The target is a transcription elongation factor from Phenylobacterium.

Target sequence: MSPHSSLPSNPRVTVLDEEYAPLADIVCGSPRATPGLALLWNELSRATLVQAGRAPADVVRLGSAVEYTDLTRRESRRIRLVLPREARPPALEPVSGTIGAALLGLRPGDVFHWRAPSGELRSLQVDAVEPPLAPRISRPRQS

Starting binder: NLAGMSWEELVKEMRKIYDALQRMFRRAMRGEEDEHSEEDREIVKQYGKFRESMSPSEFAKIINELAQ

A model of the two together, with the target as the first chain:
């Protein structure tokens, strides 16, 4: 990726139709407009909606576990994509953050590019996706 | 009260919300907030009422049209 070229094109983001409204609620219900929310909004504005039964099993969605490589920082990470209120970095990445927003709707092999407020070109590649984790717990969960 | 709004009225109000979001996000991408950010946030607060008036598909269609 050339750091001084225009932003490279991103793959088509796939969003499950039943998840579109909750995701839009995150953008519009936030008390502040952040770079991550701007990225999420841009993706939602151009998203392809699919029914859950027709979506690939390995598309990144809320609750997915994702292995990705930060191509800009040359680091690999494993995270679970969650709602902002559930975020506990570094393992639980909010969909409202720039990394979480960039991962949403991608599949293994996809590369996503965005520009940070500093002007820095950022890129990541999805390496693997696991479906959302269903809560099953031997200890009680409160709040 | 959105229950009695026509489709044209909903689209008109959604344009205001869309434009406010675009301004807020433009400022956020530049790391710049000012008094207009608060004004735009007040406009965006109307979003929840309008979303409840539409299906997810209708909402997405309107946003895609406004984004062009």
């Amino acid at each position: 990726m050339s750091p001084h070229s225009s932003l490279p094109s991103n793959p088509r983001v796939t969003v499950l139709d039943e998840e579109y409204a909750p995701l839009a609620d995150i953008v519009c219900g936030s008390p502040r407009a952040t770079p991550g929310l701007a990225l999420l909004w841009n993706e939602l504005s151009r998203a392809t909606l699919v029914q859950a039964g027709r979506a690939p099993a390995d598309v990144v969605r809320l609750g997915s576990a994702v292995e990705y490589t930060d191509l800009t920082r040359r680091e690999s990470r494993r995270i679970r994509l969650v709602l902002p209120r559930e975020a506990r970095p570094p393992a639980l990445e909010p969909v409202s953050g720039t990394i979480g927003a960039a991962l949403l709707g991608l599949r293994p092999g996809d590369v996503f590019h965005w520009r940070a407020p500093s002007g820095e070109l950022r890129s990541l590649q999805v390496d693997a996706v696991e479906p959302p984790l269903a809560p099953r717990i031997s200890r009680p969960r409160q709040s | 009260n959105l229950a009695g709004m026509s489709w044209e009225e909903l689209v008109k109000e959604m344009r205001k919300i869309y434009d406010a979001l675009q301004r807020m996000f433009r400022r956020a991408m530049r790391g710049e907030e000012d008094e207009h950010s608060e004004e735009d946030r007040e406009i965006v607060k109307q979003y929840g009422k309008f979303r409840e008036s539409m299906s997810p598909s209708e909402f997405a269609k309107i946003i895609n049209e406004l984004a062009q």

All structures and outcomes here are computed predictions, and none has been confirmed by experiment.

Design 1. Good or bad for binding: Arg30→Glu/Arg51→Ile/Ala67→Glu?

Prediction: Bad, so the starting binder remains the running best. Arg51, in the binder's second helix, forms a salt bridge with target Asp25 that isoleucine cannot make, and binder Tyr47 also loses a hydrogen bond there. Glu67 only grazes target Ser45, where alanine packed, and position 30 makes no steady contact either way. The lost bridge is a plausible cause, though not an isolated one.

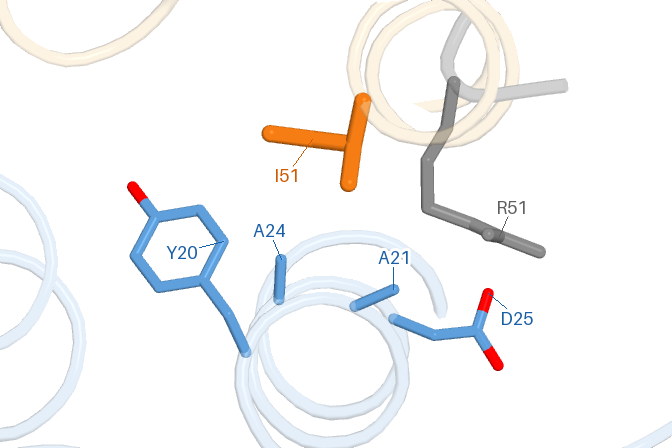
Arg51→Ile near target Ala21 and Asp25, with the old side chain gray, the new one orange and target residues blue. Only one of the repeated predictions is pictured each time, with dashes for its possible hydrogen bonds; only those that persist from model to model count as bonds in the text.

Design 2. With Met29→Lys, does the binder become less sticky toward the target?

Prediction: No, about equally sticky, and the swap is not kept. Met29, in the first helix, rests against target Pro35 and Ala38, while lysine finds no steady partner. Those contacts seem to contribute little.

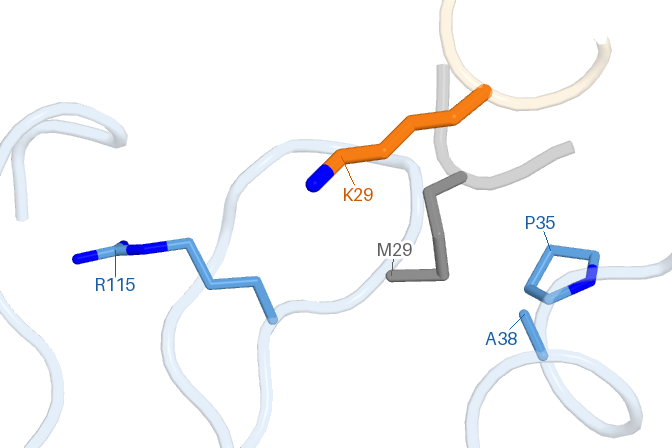
Met29→Lys beside target Pro35, Ala38 and Arg115.

Design 3. Can I order Asp40→Phe without worrying about losing binding?

Prediction: Yes, binding should improve greatly, and this becomes the running best. Asp40, in the second helix, has no stable contact. Phenylalanine lies against the target loop from Ser30 to Ala33 and reaches target Leu37. The ring probably buries surface that a short, charged side chain leaves exposed.

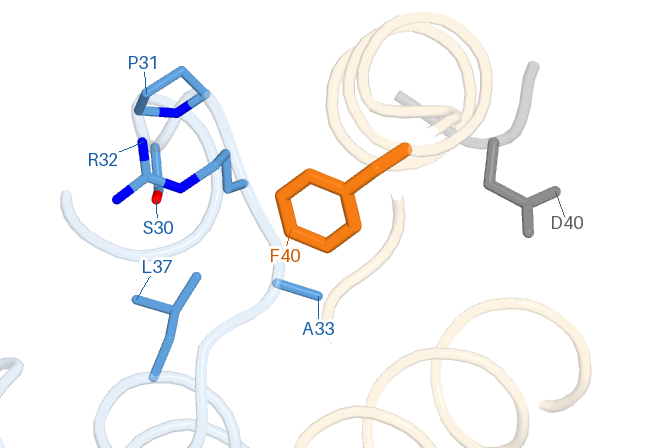
Asp40→Phe with target Ser30, Pro31, Arg32, Ala33 and Leu37.

Design 4. Is Tyr18→Leu/Met29→Tyr/Arg41→Asp good or bad for binding?

Prediction: Very bad, and the swaps are dropped. Leu18, in the first helix, still meets target Trp41, but without an aromatic ring. Tyr29 keeps target Ala38 while losing Pro35 and Leu39, and Asp41 gives up arginine's contact with target Pro31. The binder also shifts on the target, so blame is hard to assign.

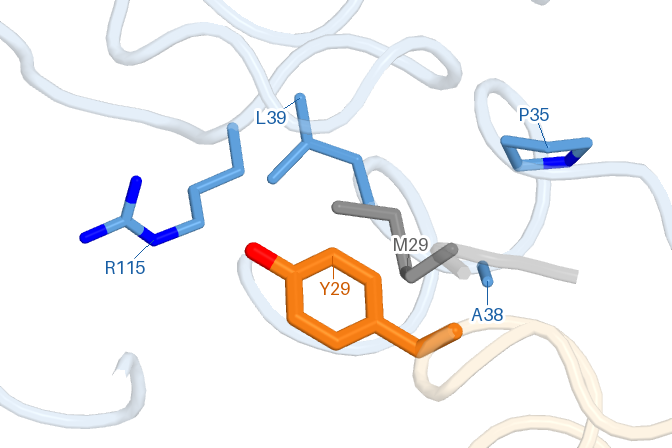
Met29→Tyr among target Pro35, Ala38 and Leu39.

Design 5. Does Phe25→Leu/Gly31→Leu/Ser37→Glu make the binder less sticky?

Prediction: Yes, far less sticky, so the running best stands. Phe25, in the first helix, fills a hydrophobic patch of target Val27, Ala33, Leu37, Ala38 and Trp41, and the smaller leucine misses Val27. Leu31, in a binder loop, gains packing on target Pro35 and Pro117, and Glu37 on target Arg32, evidently without compensating.

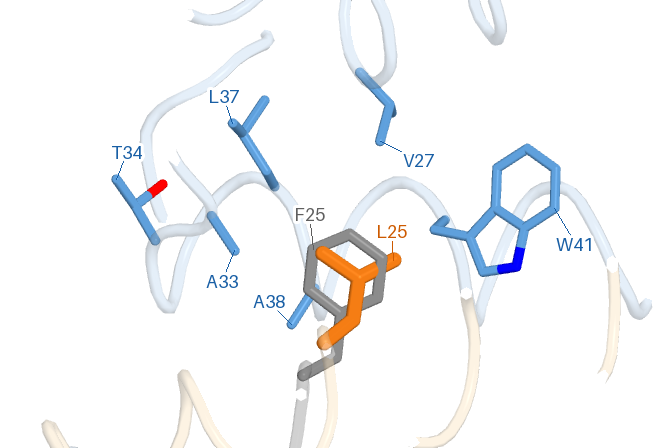
Phe25→Leu with target Val27, Ala33, Leu37, Ala38 and Trp41.

Design 6. Can I order Ser37→Leu/Phe40→Met/Asn64→Gln without risking binding?

Prediction: No, binding likely drops, and none of these is kept. Leu37 packs against target Arg32, and Gln64, in the third helix, hydrogen-bonds to the backbone of target Ala47. Met40, however, loses the ring's contacts with target Ser30 and Leu37. A flexible chain may cover this loop less well, though the other swaps could contribute.

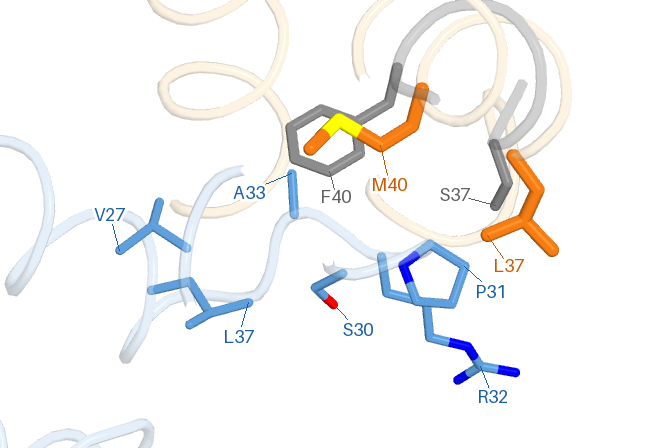
Phe40→Met and Ser37→Leu near target Pro31, Arg32 and Ala33.

Design 7. Good or bad for binding: Phe25→Leu alone?

Prediction: Very bad, so Phe25 stays. Leucine again falls short of target Val27 while keeping the rest of the patch. This swap is enough for a large predicted loss, suggesting that size and shape matter here as well as hydrophobicity.

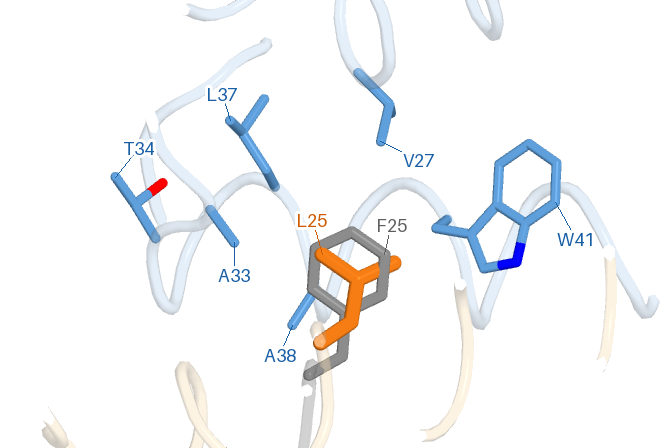
Phe25→Leu near target Val27, Leu37 and Trp41.

Design 8. With Ser37→Gln/Pro56→Asp/Asn64→Gln, does the binder become less sticky?

Prediction: No, it becomes stickier, and this is the new running best. Ser37, in the second helix, only brushes the target loop, whereas the longer glutamine packs on target Arg32 and Ala33 and hydrogen-bonds to the Ala33 backbone. In the third helix, Asp56 keeps target Ala21 and adds Arg139, while Gln64 reaches target Leu49. Each adds contact, so the credit belongs to the set.

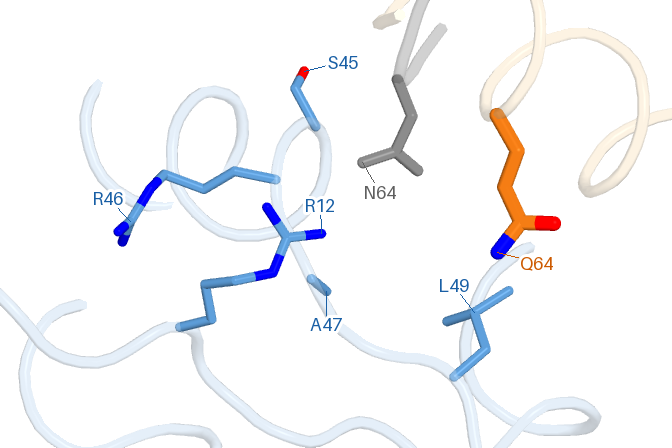
Asn64→Gln near target Ser45, Ala47 and Leu49.

Design 9. Can I order Phe25→Leu on this running best without losing binding?

Prediction: No, binding likely drops, and the swap is set aside. Leucine holds target Ala38 and Trp41 but loses Val27, Ala33 and Leu37. The patch still seems to need the ring.

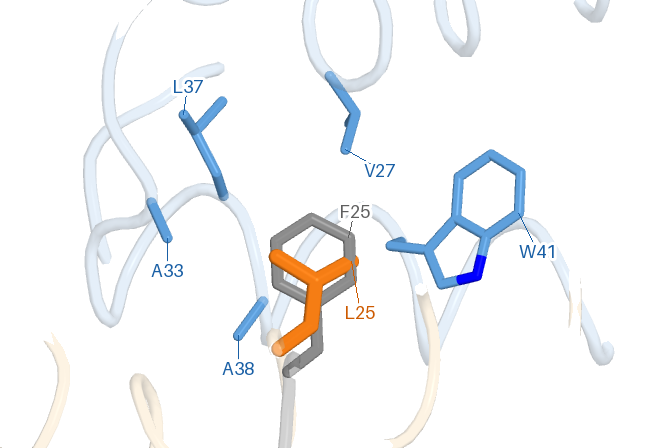
Phe25→Leu with target Val27, Ala33, Leu37, Ala38 and Trp41.

Design 10. Is Tyr18→Phe good or bad for binding?

Prediction: Very bad, so Tyr18 stays. Both rings pack against target Trp41, and binder Ala60 loses touch with target Tyr20. The missing hydroxyl appears to matter, but it makes no hydrogen bond to the target in the running best, so the contacts do not explain a loss this large.

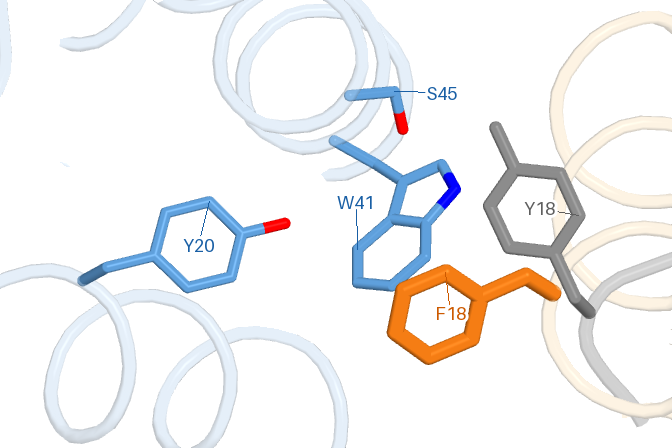
Tyr18→Phe near target Tyr20, Trp41 and Ser45.

Design 11. Does Met29→Ile make the binder less sticky?

Prediction: No, about equally sticky, and Met29 is retained. The branched isoleucine keeps target Ala38 and lets go of Leu39. As with lysine, reduced packing here seems to cost little.

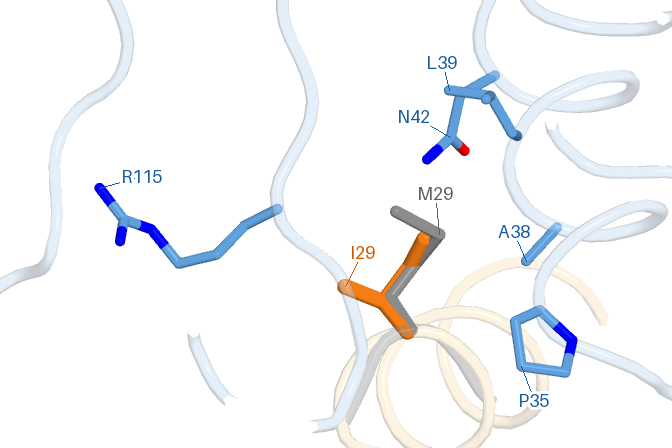
Met29→Ile beside target Ala38 and Leu39.

Design 12. Can I order Val44→Lys without worrying about binding?

Prediction: No, binding likely falls, so Val44 stays. This second-helix valine sits against target Cys28. Lysine keeps that contact and adds a hydrogen bond to the backbone of target Ser30, while binder Arg51 stops packing on target Asp25. The cost of partly burying a charge may outweigh the new bond.

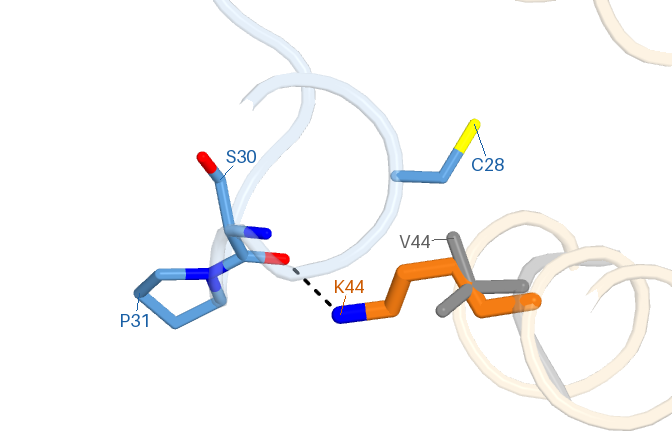
Val44→Lys with target Cys28, Ser30 and Pro31.

Design 13. Good or bad for binding: Tyr18→Leu/Arg30→His/Glu33→Lys?

Prediction: Bad, and the running best is unchanged. Leu18 still touches target Trp41, but binder Leu21 no longer does. His30 and Lys33, in the following loop, lose what were only glancing contacts. Removing the tyrosine is the likeliest cause, though the swaps come together.

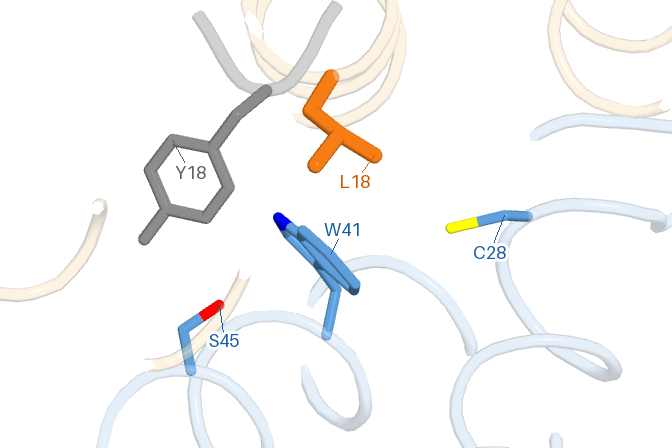
Tyr18→Leu near target Cys28, Trp41 and Ser45.

Design 14. With Leu2→Pro/Tyr18→Phe/Glu52→Ser, does the binder become less sticky?

Prediction: Yes, less sticky, so these are not carried forward. Positions 2 and 52 have no steady target contact before or after. Phe18 stays against target Trp41, but binder Gln22 loses its hydrogen bond to that residue. Tyr18→Phe is the probable cause, given its effect alone, though why the drop is smaller here is unclear.

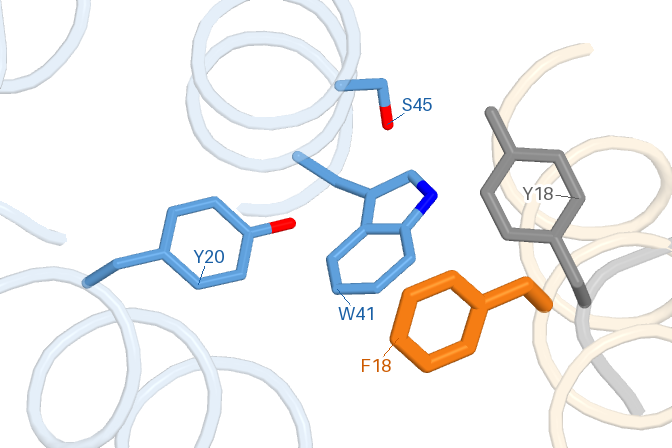
Tyr18→Phe with target Tyr20, Trp41 and Ser45.

Design 15. Can I order Phe25→Trp/Gln37→Leu/Phe40→Met without losing binding?

Prediction: No, binding likely drops sharply, and the swaps are discarded. The binder cannot be placed reliably on the target, so its new contacts are unknown. All three original residues touch target Ala33. Tryptophan may crowd the hydrophobic patch, leucine cannot make glutamine's hydrogen bond, and methionine lacks the ring, but these effects cannot be separated.

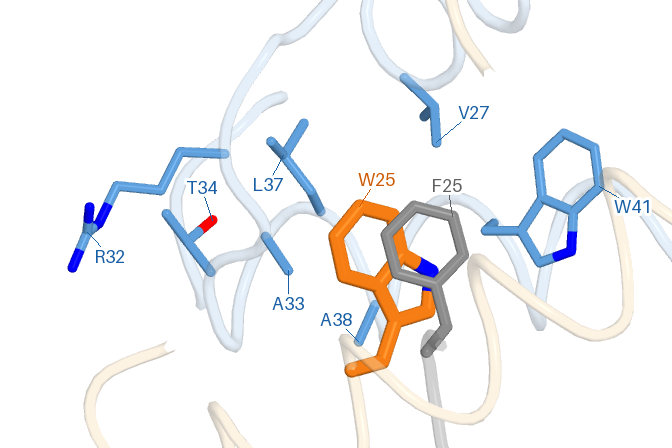
Phe25→Trp with target Val27, Ala33, Leu37, Ala38 and Trp41.

Design 16. Is Tyr47→Trp good or bad for binding?

Prediction: Neither, and Tyr47 is retained. This second-helix tyrosine hydrogen-bonds to target Asp25 and packs on target Cys28. Tryptophan gives up the bond, keeps Cys28 and reaches target Trp41, apparently an even trade.

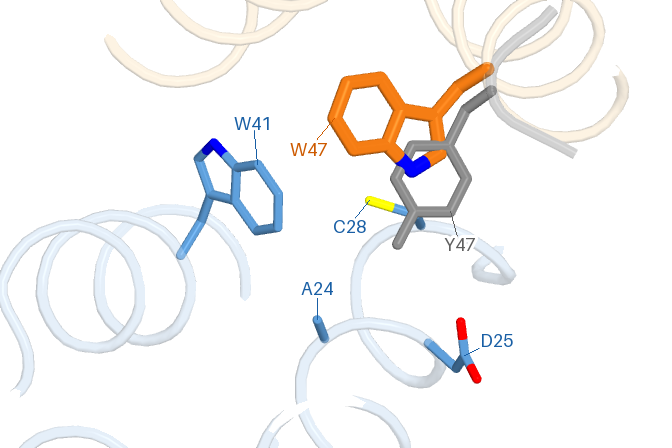
Tyr47→Trp near target Asp25, Cys28 and Trp41.

Design 17. Does Ala67→Arg make the binder less sticky?

Prediction: Yes, less sticky, so Ala67 stays. At the end of the third helix, alanine rests against target Ser45. Arginine trades that packing for hydrogen bonds to the backbone of target Leu44 and Ala47. Glutamate also loosened the Ser45 contact, so a small residue may fit best.

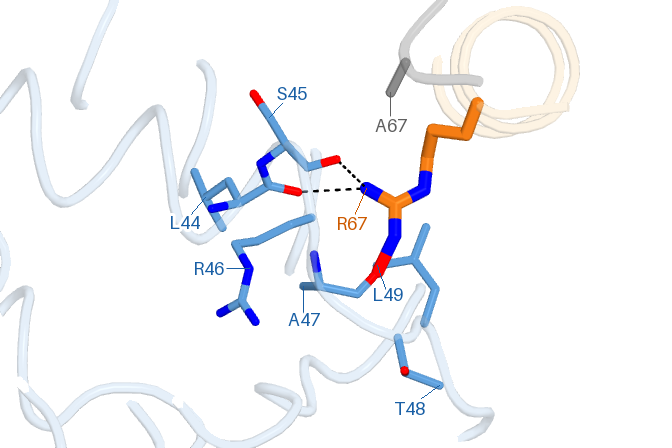
Ala67→Arg near target Leu44, Ser45 and Ala47.

The overall best is design 8, carrying Ser37→Gln/Asp40→Phe/Pro56→Asp/Asn64→Gln. It is predicted to bind far better than the starting binder, with a confidently modelled interface.

Final sequence: NLAGMSWEELVKEMRKIYDALQRMFRRAMRGEEDEHQEEFREIVKQYGKFRESMSDSEFAKIIQELAQ

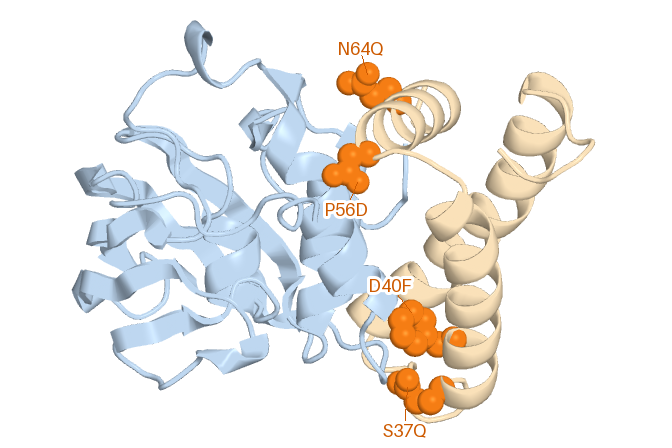
The final complex, with the target pale blue, the binder pale orange and the changed side chains as orange spheres.

The predictions favor aromatic side chains at three binder positions: Tyr18, hydroxyl included, against target Trp41; Phe25 in the hydrophobic patch between target Val27 and Trp41; and Phe40 on the target loop at Arg32 and Ala33. They also favor a compact, nonpolar Val44 against target Cys28 and a small Ala67 against target Ser45.

Polar support comes from binder Arg51 pairing with target Asp25 and from Gln37, Asp56 and Gln64, although these were only varied in groups. Position 47 accepts tyrosine or tryptophan, and position 29 tolerates lysine or isoleucine.

The predictions argue against shrinking Phe25, replacing Tyr18, or putting long, charged side chains at 44 and 67, where even new hydrogen bonds do not make up for the change.